The target was the CRISPR-associated endoribonuclease Cas2 from Micrococcaceae.

Target sequence: MKPRKKGSGVAEPMWLLVMFDLPVKTKGQRKLANGYRHSLLDMGFDRLQLSVYCKYYMNGNSAGKDLSQLQFQVPPGGAVRIMKATDSQWAATIRYLGPTQETPEEPPGAVDFF

Starting nanobody, numbered sequentially along the chain: QVQLVESGGGLVQAGGSLRLSCAASGSTSSLEIMGWYRQAPGKQREVVATSSRDGSTNYADSVKGRFTISRDNDKNTVDLQMNNLKPEDTADYYCRAVDNNIDNLGDGYWGQGTQVTVSS

The predicted pose of the binder on its target:
Amino acid sequence: MKPRKKGSGVAEPMWLLVMFDLPVKTKGQRKLANGYRHSLLDMGFDRLQLSVYCKYYMNGNSAGKDLSQLQFQVPPGGAVRIMKATDSQWAATIRYLGPTQETPEEPPGAVDFF
Amino acid sequence: QVQLVESGGGLVQAGGSLRLSCAASGSTSSLEIMGWYRQAPGKQREVVATSSRDGSTNYADSVKGRFTISRDNDKNTVDLQMNNLKPEDTADYYCRAVDNNIDNLGDGYWGQGTQVTVSS
């Protein structure tokens, strides 16, 4: 499949995976960190796990706006990593379900496999 | 490169209004987000309002209903109309602009800041 032409207004579908480590030692830092999380939710991201959010873009061109907004809002001292993934890369994500436990009482119950 | 020049800061009584303006010059065609930060003494810098190239806007909760951001993509300006000002709005206000970063184009740009003081 040939790549799309520049300026077509339509790009390949993609996922964004946003991972961050934000300062939270002070009350002011926690307020800014919470604001960043709320901004991700308001932009339509879903939380995968603590500090890891994702969003699907049927038209990849619309991801640029969200990327720029996320860059604009990074709290002081924050570290943010963003991965772009195709549908096939996303589908190939390896998932394990099961907590890391120090002292399990018995073997884990039924485990969902994805 | 992009340069941002702010204007419109000053001293105003509580309940008053000010309009801040920011003009961008240089390589401005890729700017996606333009907006305003503020920093009060002893506090962290915080986002006040943003305007996307497509006209979408966002506001900090503390300014919703009182501040209005507007952007002119042809003139590469972004203005902040601040109404019903309160002493807690006292801060240095900074214009910031960020490129569309779908291609990871850089860290964006900051203005030098303009002081807003709201007397009680």

Every structure and binding outcome here was computed, and none was measured.

## Mutant 1: N58Q

N58Q was predicted to be detrimental to binding relative to the parent, our name for the best design so far. In the nanobody's CDR2, N58 had only grazed the target's Q69. Glutamine kept the amide but added a carbon, and the mutant could not be placed reliably. Perhaps the extra length fitted poorly.

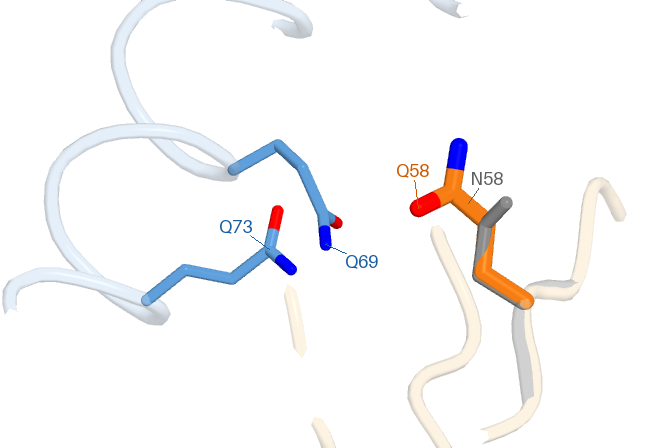
N58Q laid onto the parent's pose near target Q69 and Q73, with the old side chain gray, the new one orange and target residues blue. Throughout, dashed lines are the polar contacts of just the one model drawn; the description keeps to bonds found in a majority of the models.

## Mutant 2: V98Y

Relative to the parent, V98Y was expected to bind far worse. This CDR3 valine had rested against Q71 and F72 on a target helix. With tyrosine, no dependable pose emerged, suggesting that a large ring could not fit where the compact valine had.

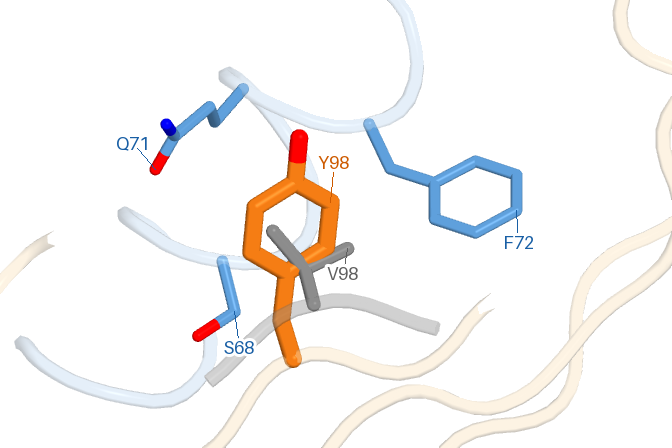
V98Y beside target S68, Q71 and F72.

## Mutant 3: R96Y

In terms of predicted binding, R96Y was a large step backward. R96, in CDR3, had done double duty, lying against the target's F72 and hydrogen bonding to its backbone. The mutant's placement was uncertain. Tyrosine presumably could not reproduce arginine's flexible reach and hydrogen-bonding tip.

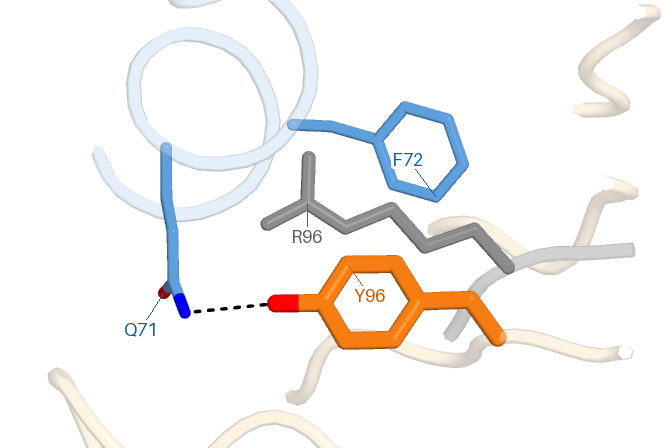
R96Y beside target Q71 and F72.

## Mutant 4: D54K and N58Q

Together, D54K and N58Q were computed to be very detrimental to binding. D54, in CDR2, had formed a salt bridge with the target's K65, while N58 had skimmed Q69. No trustworthy pose was found. We saw a smaller loss from N58Q alone, so D54K appeared to add harm, plausibly by setting lysine against lysine.

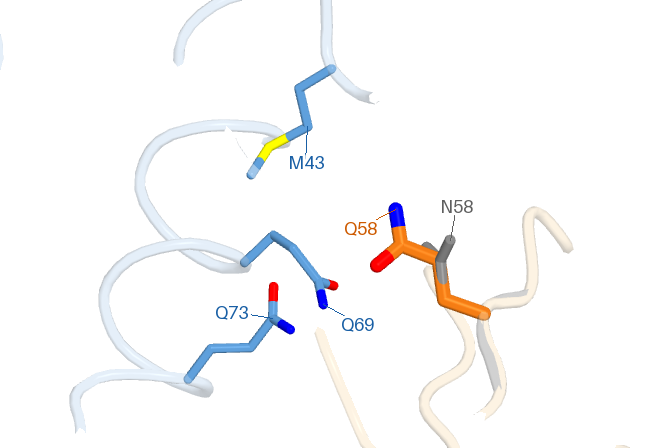
N58Q laid onto the parent's pose, with target M43, Q69 and Q73.

## Mutant 5: D99E

D99E was predicted to bind better than the parent, and it was carried forward. Both acids at this CDR3 position hydrogen bonded to the target's S68 through their backbone. Nearby, the nanobody's I102 gained contact with target L67. The loop may have settled differently, but the contacts at position 99 did not explain the gain.

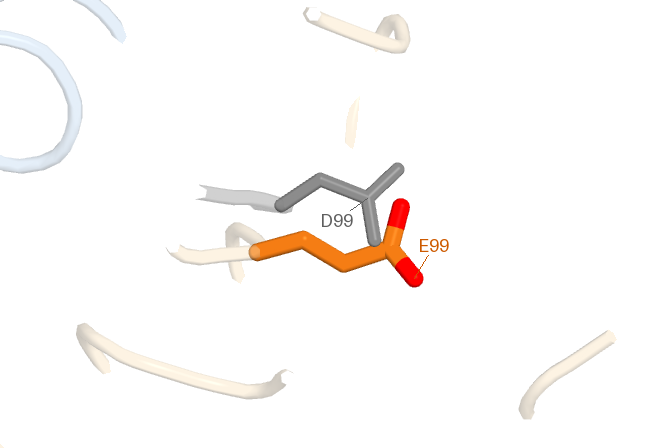
D99E, with no target residue close enough to be drawn.

## Mutant 6: I33K

For predicted binding, I33K was a major setback. I33, in CDR1, had nestled against the target's S68, Q69 and F72. With lysine, the complex had no convincing arrangement. A long, charged side chain was probably ill suited to this sheltered spot beside an aromatic ring.

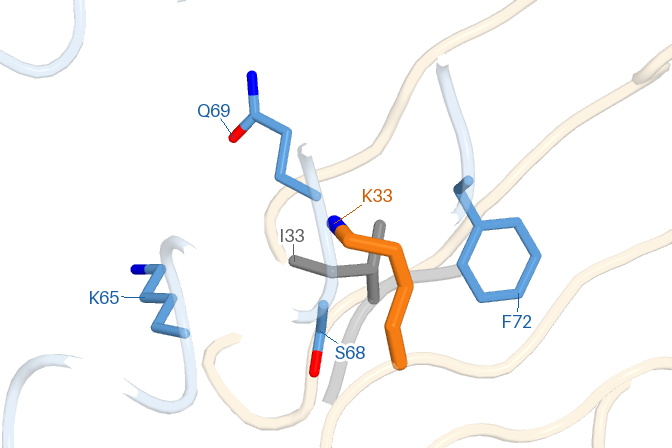
I33K among target K65, S68, Q69 and F72.

## Mutant 7: G35D and G106D

G35D with G106D was expected to be highly detrimental to binding. G35, in CDR1, had brushed the target's F72, and the backbone of G106, in CDR3, had hydrogen bonded to target Q71. The mutant's pose remained unresolved. Either aspartate could have brought unwelcome bulk and charge, and we could not separate their effects.

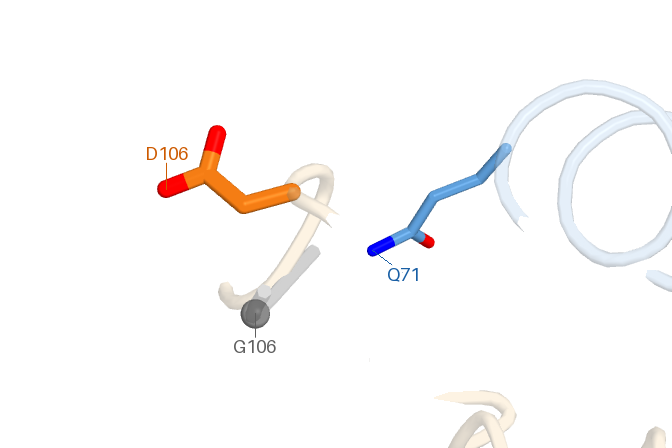
G106D laid onto the parent's pose, beside target Q71.

## Mutant 8: N58T

Relative to the parent, N58T was predicted to bind better, and it became the new parent. Like asparagine, threonine made only glancing contact with the target's Q69, so the contacts offered no explanation. Recalling the longer glutamine, we might infer that this position preferred a short side chain.

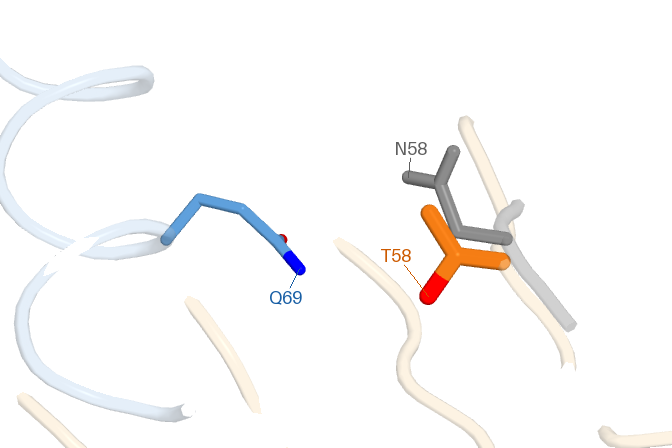
N58T near target Q69.

## Mutant 9: T50Q and D103Y

In predicted binding, T50Q with D103Y fell far behind the parent. In CDR2, T50 had hydrogen bonded to the target's Q69 and touched F72. Glutamine stayed against F72 but bonded to Q73 instead. Position 103, in CDR3, scarcely reached target K84 with either residue. Losing the Q69 bond was a plausible cause, although neither change was tested alone.

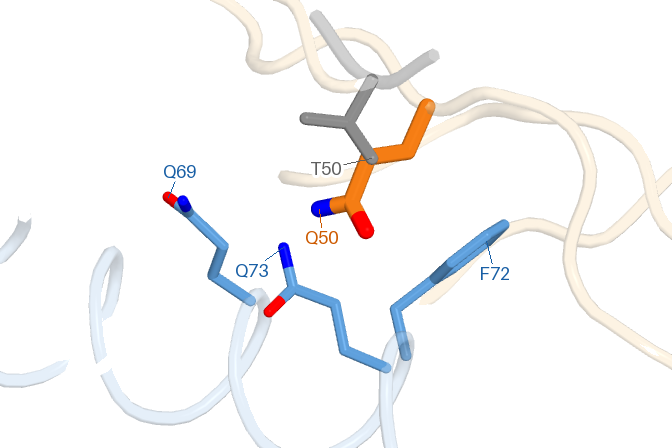
T50Q with target Q69, F72 and Q73.

## Mutant 10: I102K and D107S

I102K with D107S was computed to be about neutral for binding, and the parent stayed. In CDR3, I102 had lain against the target's A63 and G64, with a backbone hydrogen bond to K84. Lysine traded these for contact with target N61, while the nanobody's N101 gained a hydrogen bond to target S68. Position 107 still only grazed target Q71. This edge seemed adaptable, though opposing effects could have cancelled.

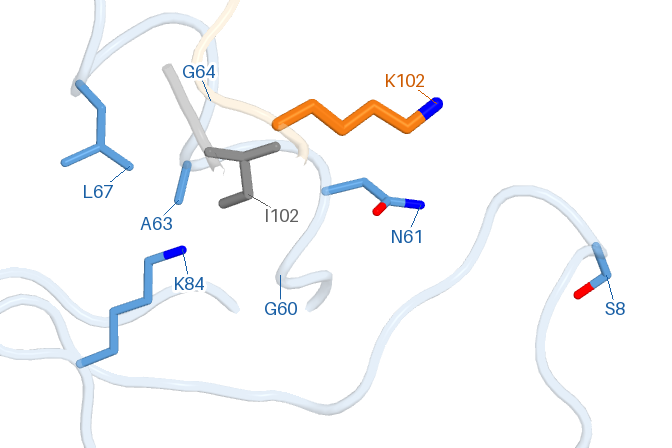
I102K near target N61, A63, G64 and K84.

## Mutant 11: I33L and V98N

The mutant with I33L and V98N was predicted to bind much worse than the parent. Leucine kept isoleucine's contacts with target S68, Q69 and F72. Asparagine added hydrogen bonds to target S68 and Q71, but the nanobody's R96 lost its bond to the F72 backbone, and D54 no longer lay snugly against target K65. Notice that new hydrogen bonds did not guarantee a gain. Either change may have disturbed the fit.

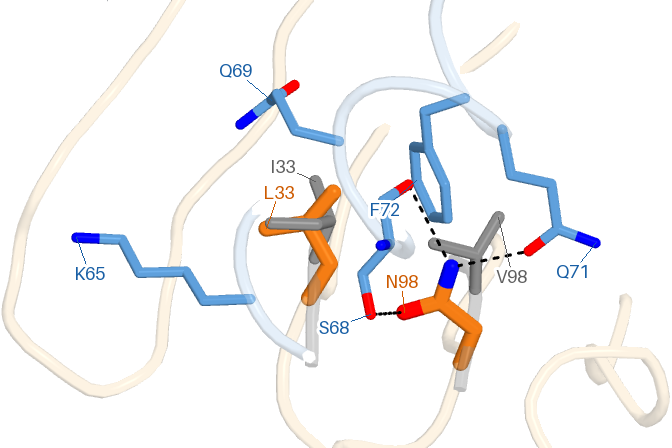
V98N and I33L with target K65, S68, Q69, Q71 and F72.

## Mutant 12: E99R

In terms of predicted binding, E99R was neither a gain nor a loss, and glutamate stayed. Arginine preserved the backbone hydrogen bond to the target's S68. Since reversing the charge mattered so little, glutamate's earlier advantage over aspartate may have reflected length or loop shape.

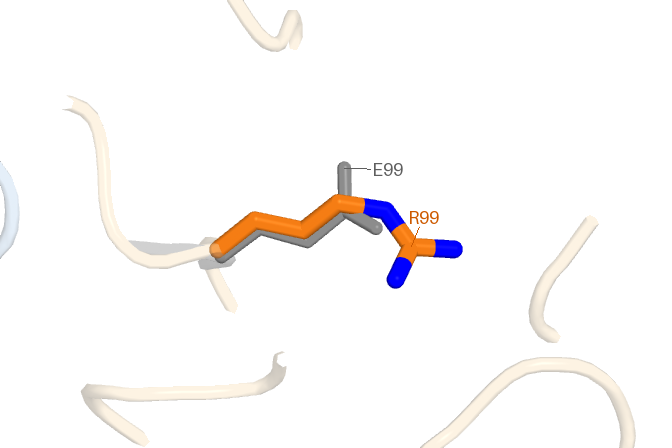
E99R, with no target residue near enough to show.

## Mutant 13: D54R and I102L

D54R with I102L was predicted to be detrimental to binding. Leucine retained isoleucine's contacts with target A63, G64 and K84. Arginine, however, gave up the salt bridge to target K65 and found no lasting partner, and the nanobody's S56 lost its hydrogen bond to K65 too. As with D54K, a positive charge facing that lysine was the likelier culprit, though it was not isolated.

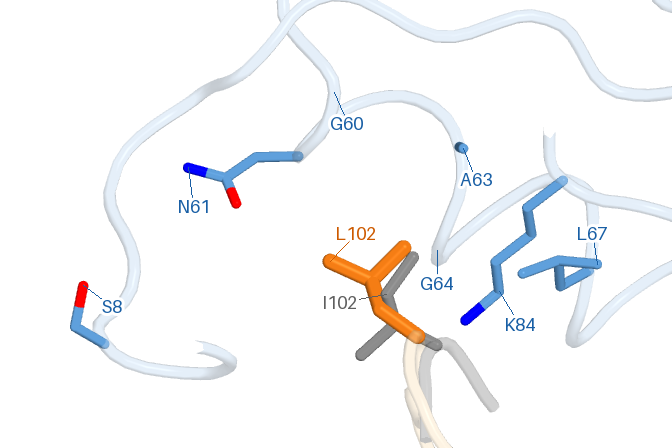
I102L near target A63, G64 and K84.

## Mutant 14: I33V and L105T

I33V with L105T was expected to bind better than the parent, and both changes were kept. The smaller valine still met target S68, Q69 and F72, while position 105, in CDR3, had no persistent target contact either way. The nanobody's S52 gained a hydrogen bond to Q69, and G106 lost its bond to target Q71. Valine may have let the helix sit more comfortably, but the credit belonged to the pair.

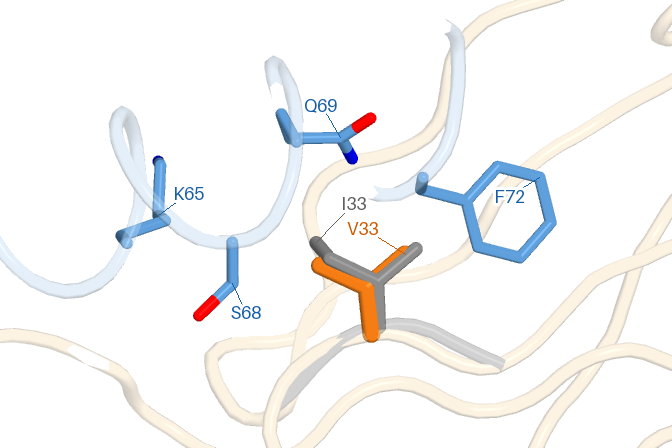
I33V among target K65, S68, Q69 and F72.

## Mutant 15: S56T

S56T left predicted binding about level with the parent, so serine stayed. In CDR2, S56 had hydrogen bonded to the target's K65, which threonine hardly reached. Meanwhile, framework Q44 gained a bond to the backbone of target Q29. Either this compensated, or the serine's bond had contributed little.

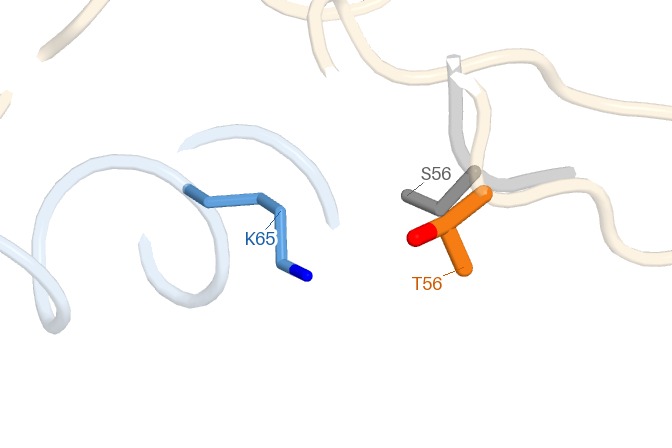
S56T beside target K65.

## Mutant 16: E32S

E32S was computed to be very detrimental to binding. In CDR1, E32 had lain along the target's K65 and S68. Serine hydrogen bonded to S68 but no longer reached K65, and the nanobody's G106 regained its bond to target Q71. These bonds apparently could not replace a long, negative side chain beside the lysine.

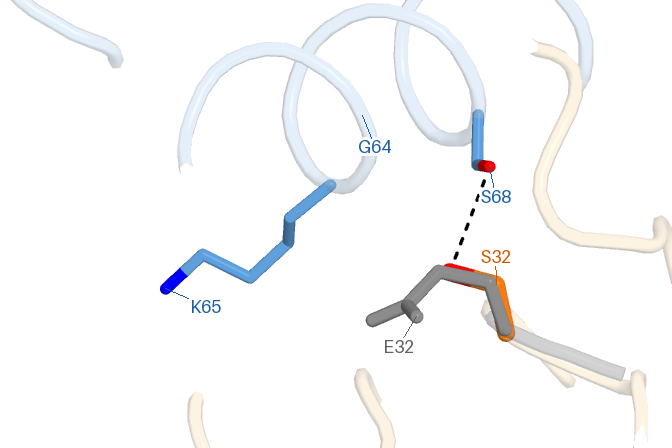
E32S with target G64, K65 and S68.

## The final design and what the target wanted

The best design was mutant 14, carrying I33V, N58T, D99E and L105T. It had a confidently modelled interface and was predicted to bind far better than the starting nanobody.

Final sequence: QVQLVESGGGLVQAGGSLRLSCAASGSTSSLEVMGWYRQAPGKQREVVATSSRDGSTTYADSVKGRFTISRDNDKNTVDLQMNNLKPEDTADYYCRAVENNIDNTGDGYWGQGTQVTVSS

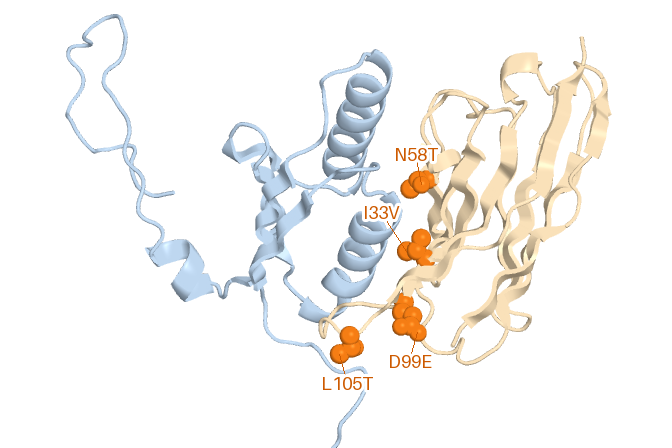
The final complex, with the target pale blue, the nanobody pale orange and the side chains that differ from the start as orange spheres.

So what did the predictions favor? Chiefly, a close fit along the target helix bearing K65, S68, Q69, Q71 and F72. Around F72, they favored compact hydrophobic residues at nanobody positions 33 and 98, and arginine at 96 to reach the target's backbone. Framework Y37 and V47 completed that surface but were never varied.

Facing the target's K65, they favored the acidic E32 and D54. Near target Q69, they favored short polar residues, with T50 and S52 supplying hydrogen bonds and T58 at the margin. Position 99 bonded through its backbone and accepted a long side chain of either charge, while 56 and apparently 102 allowed some variation.

The predictions argued against tyrosine at 96 or 98, lysine at 33, glutamine at 58 and shortening E32 to serine. Less certainly, because these came in pairs, they disfavored positive charge at 54, glutamine at 50 and aspartate in place of the glycines at 35 and 106. The predicted gains came from modest changes that preserved the contacts around the target's F72 and K65.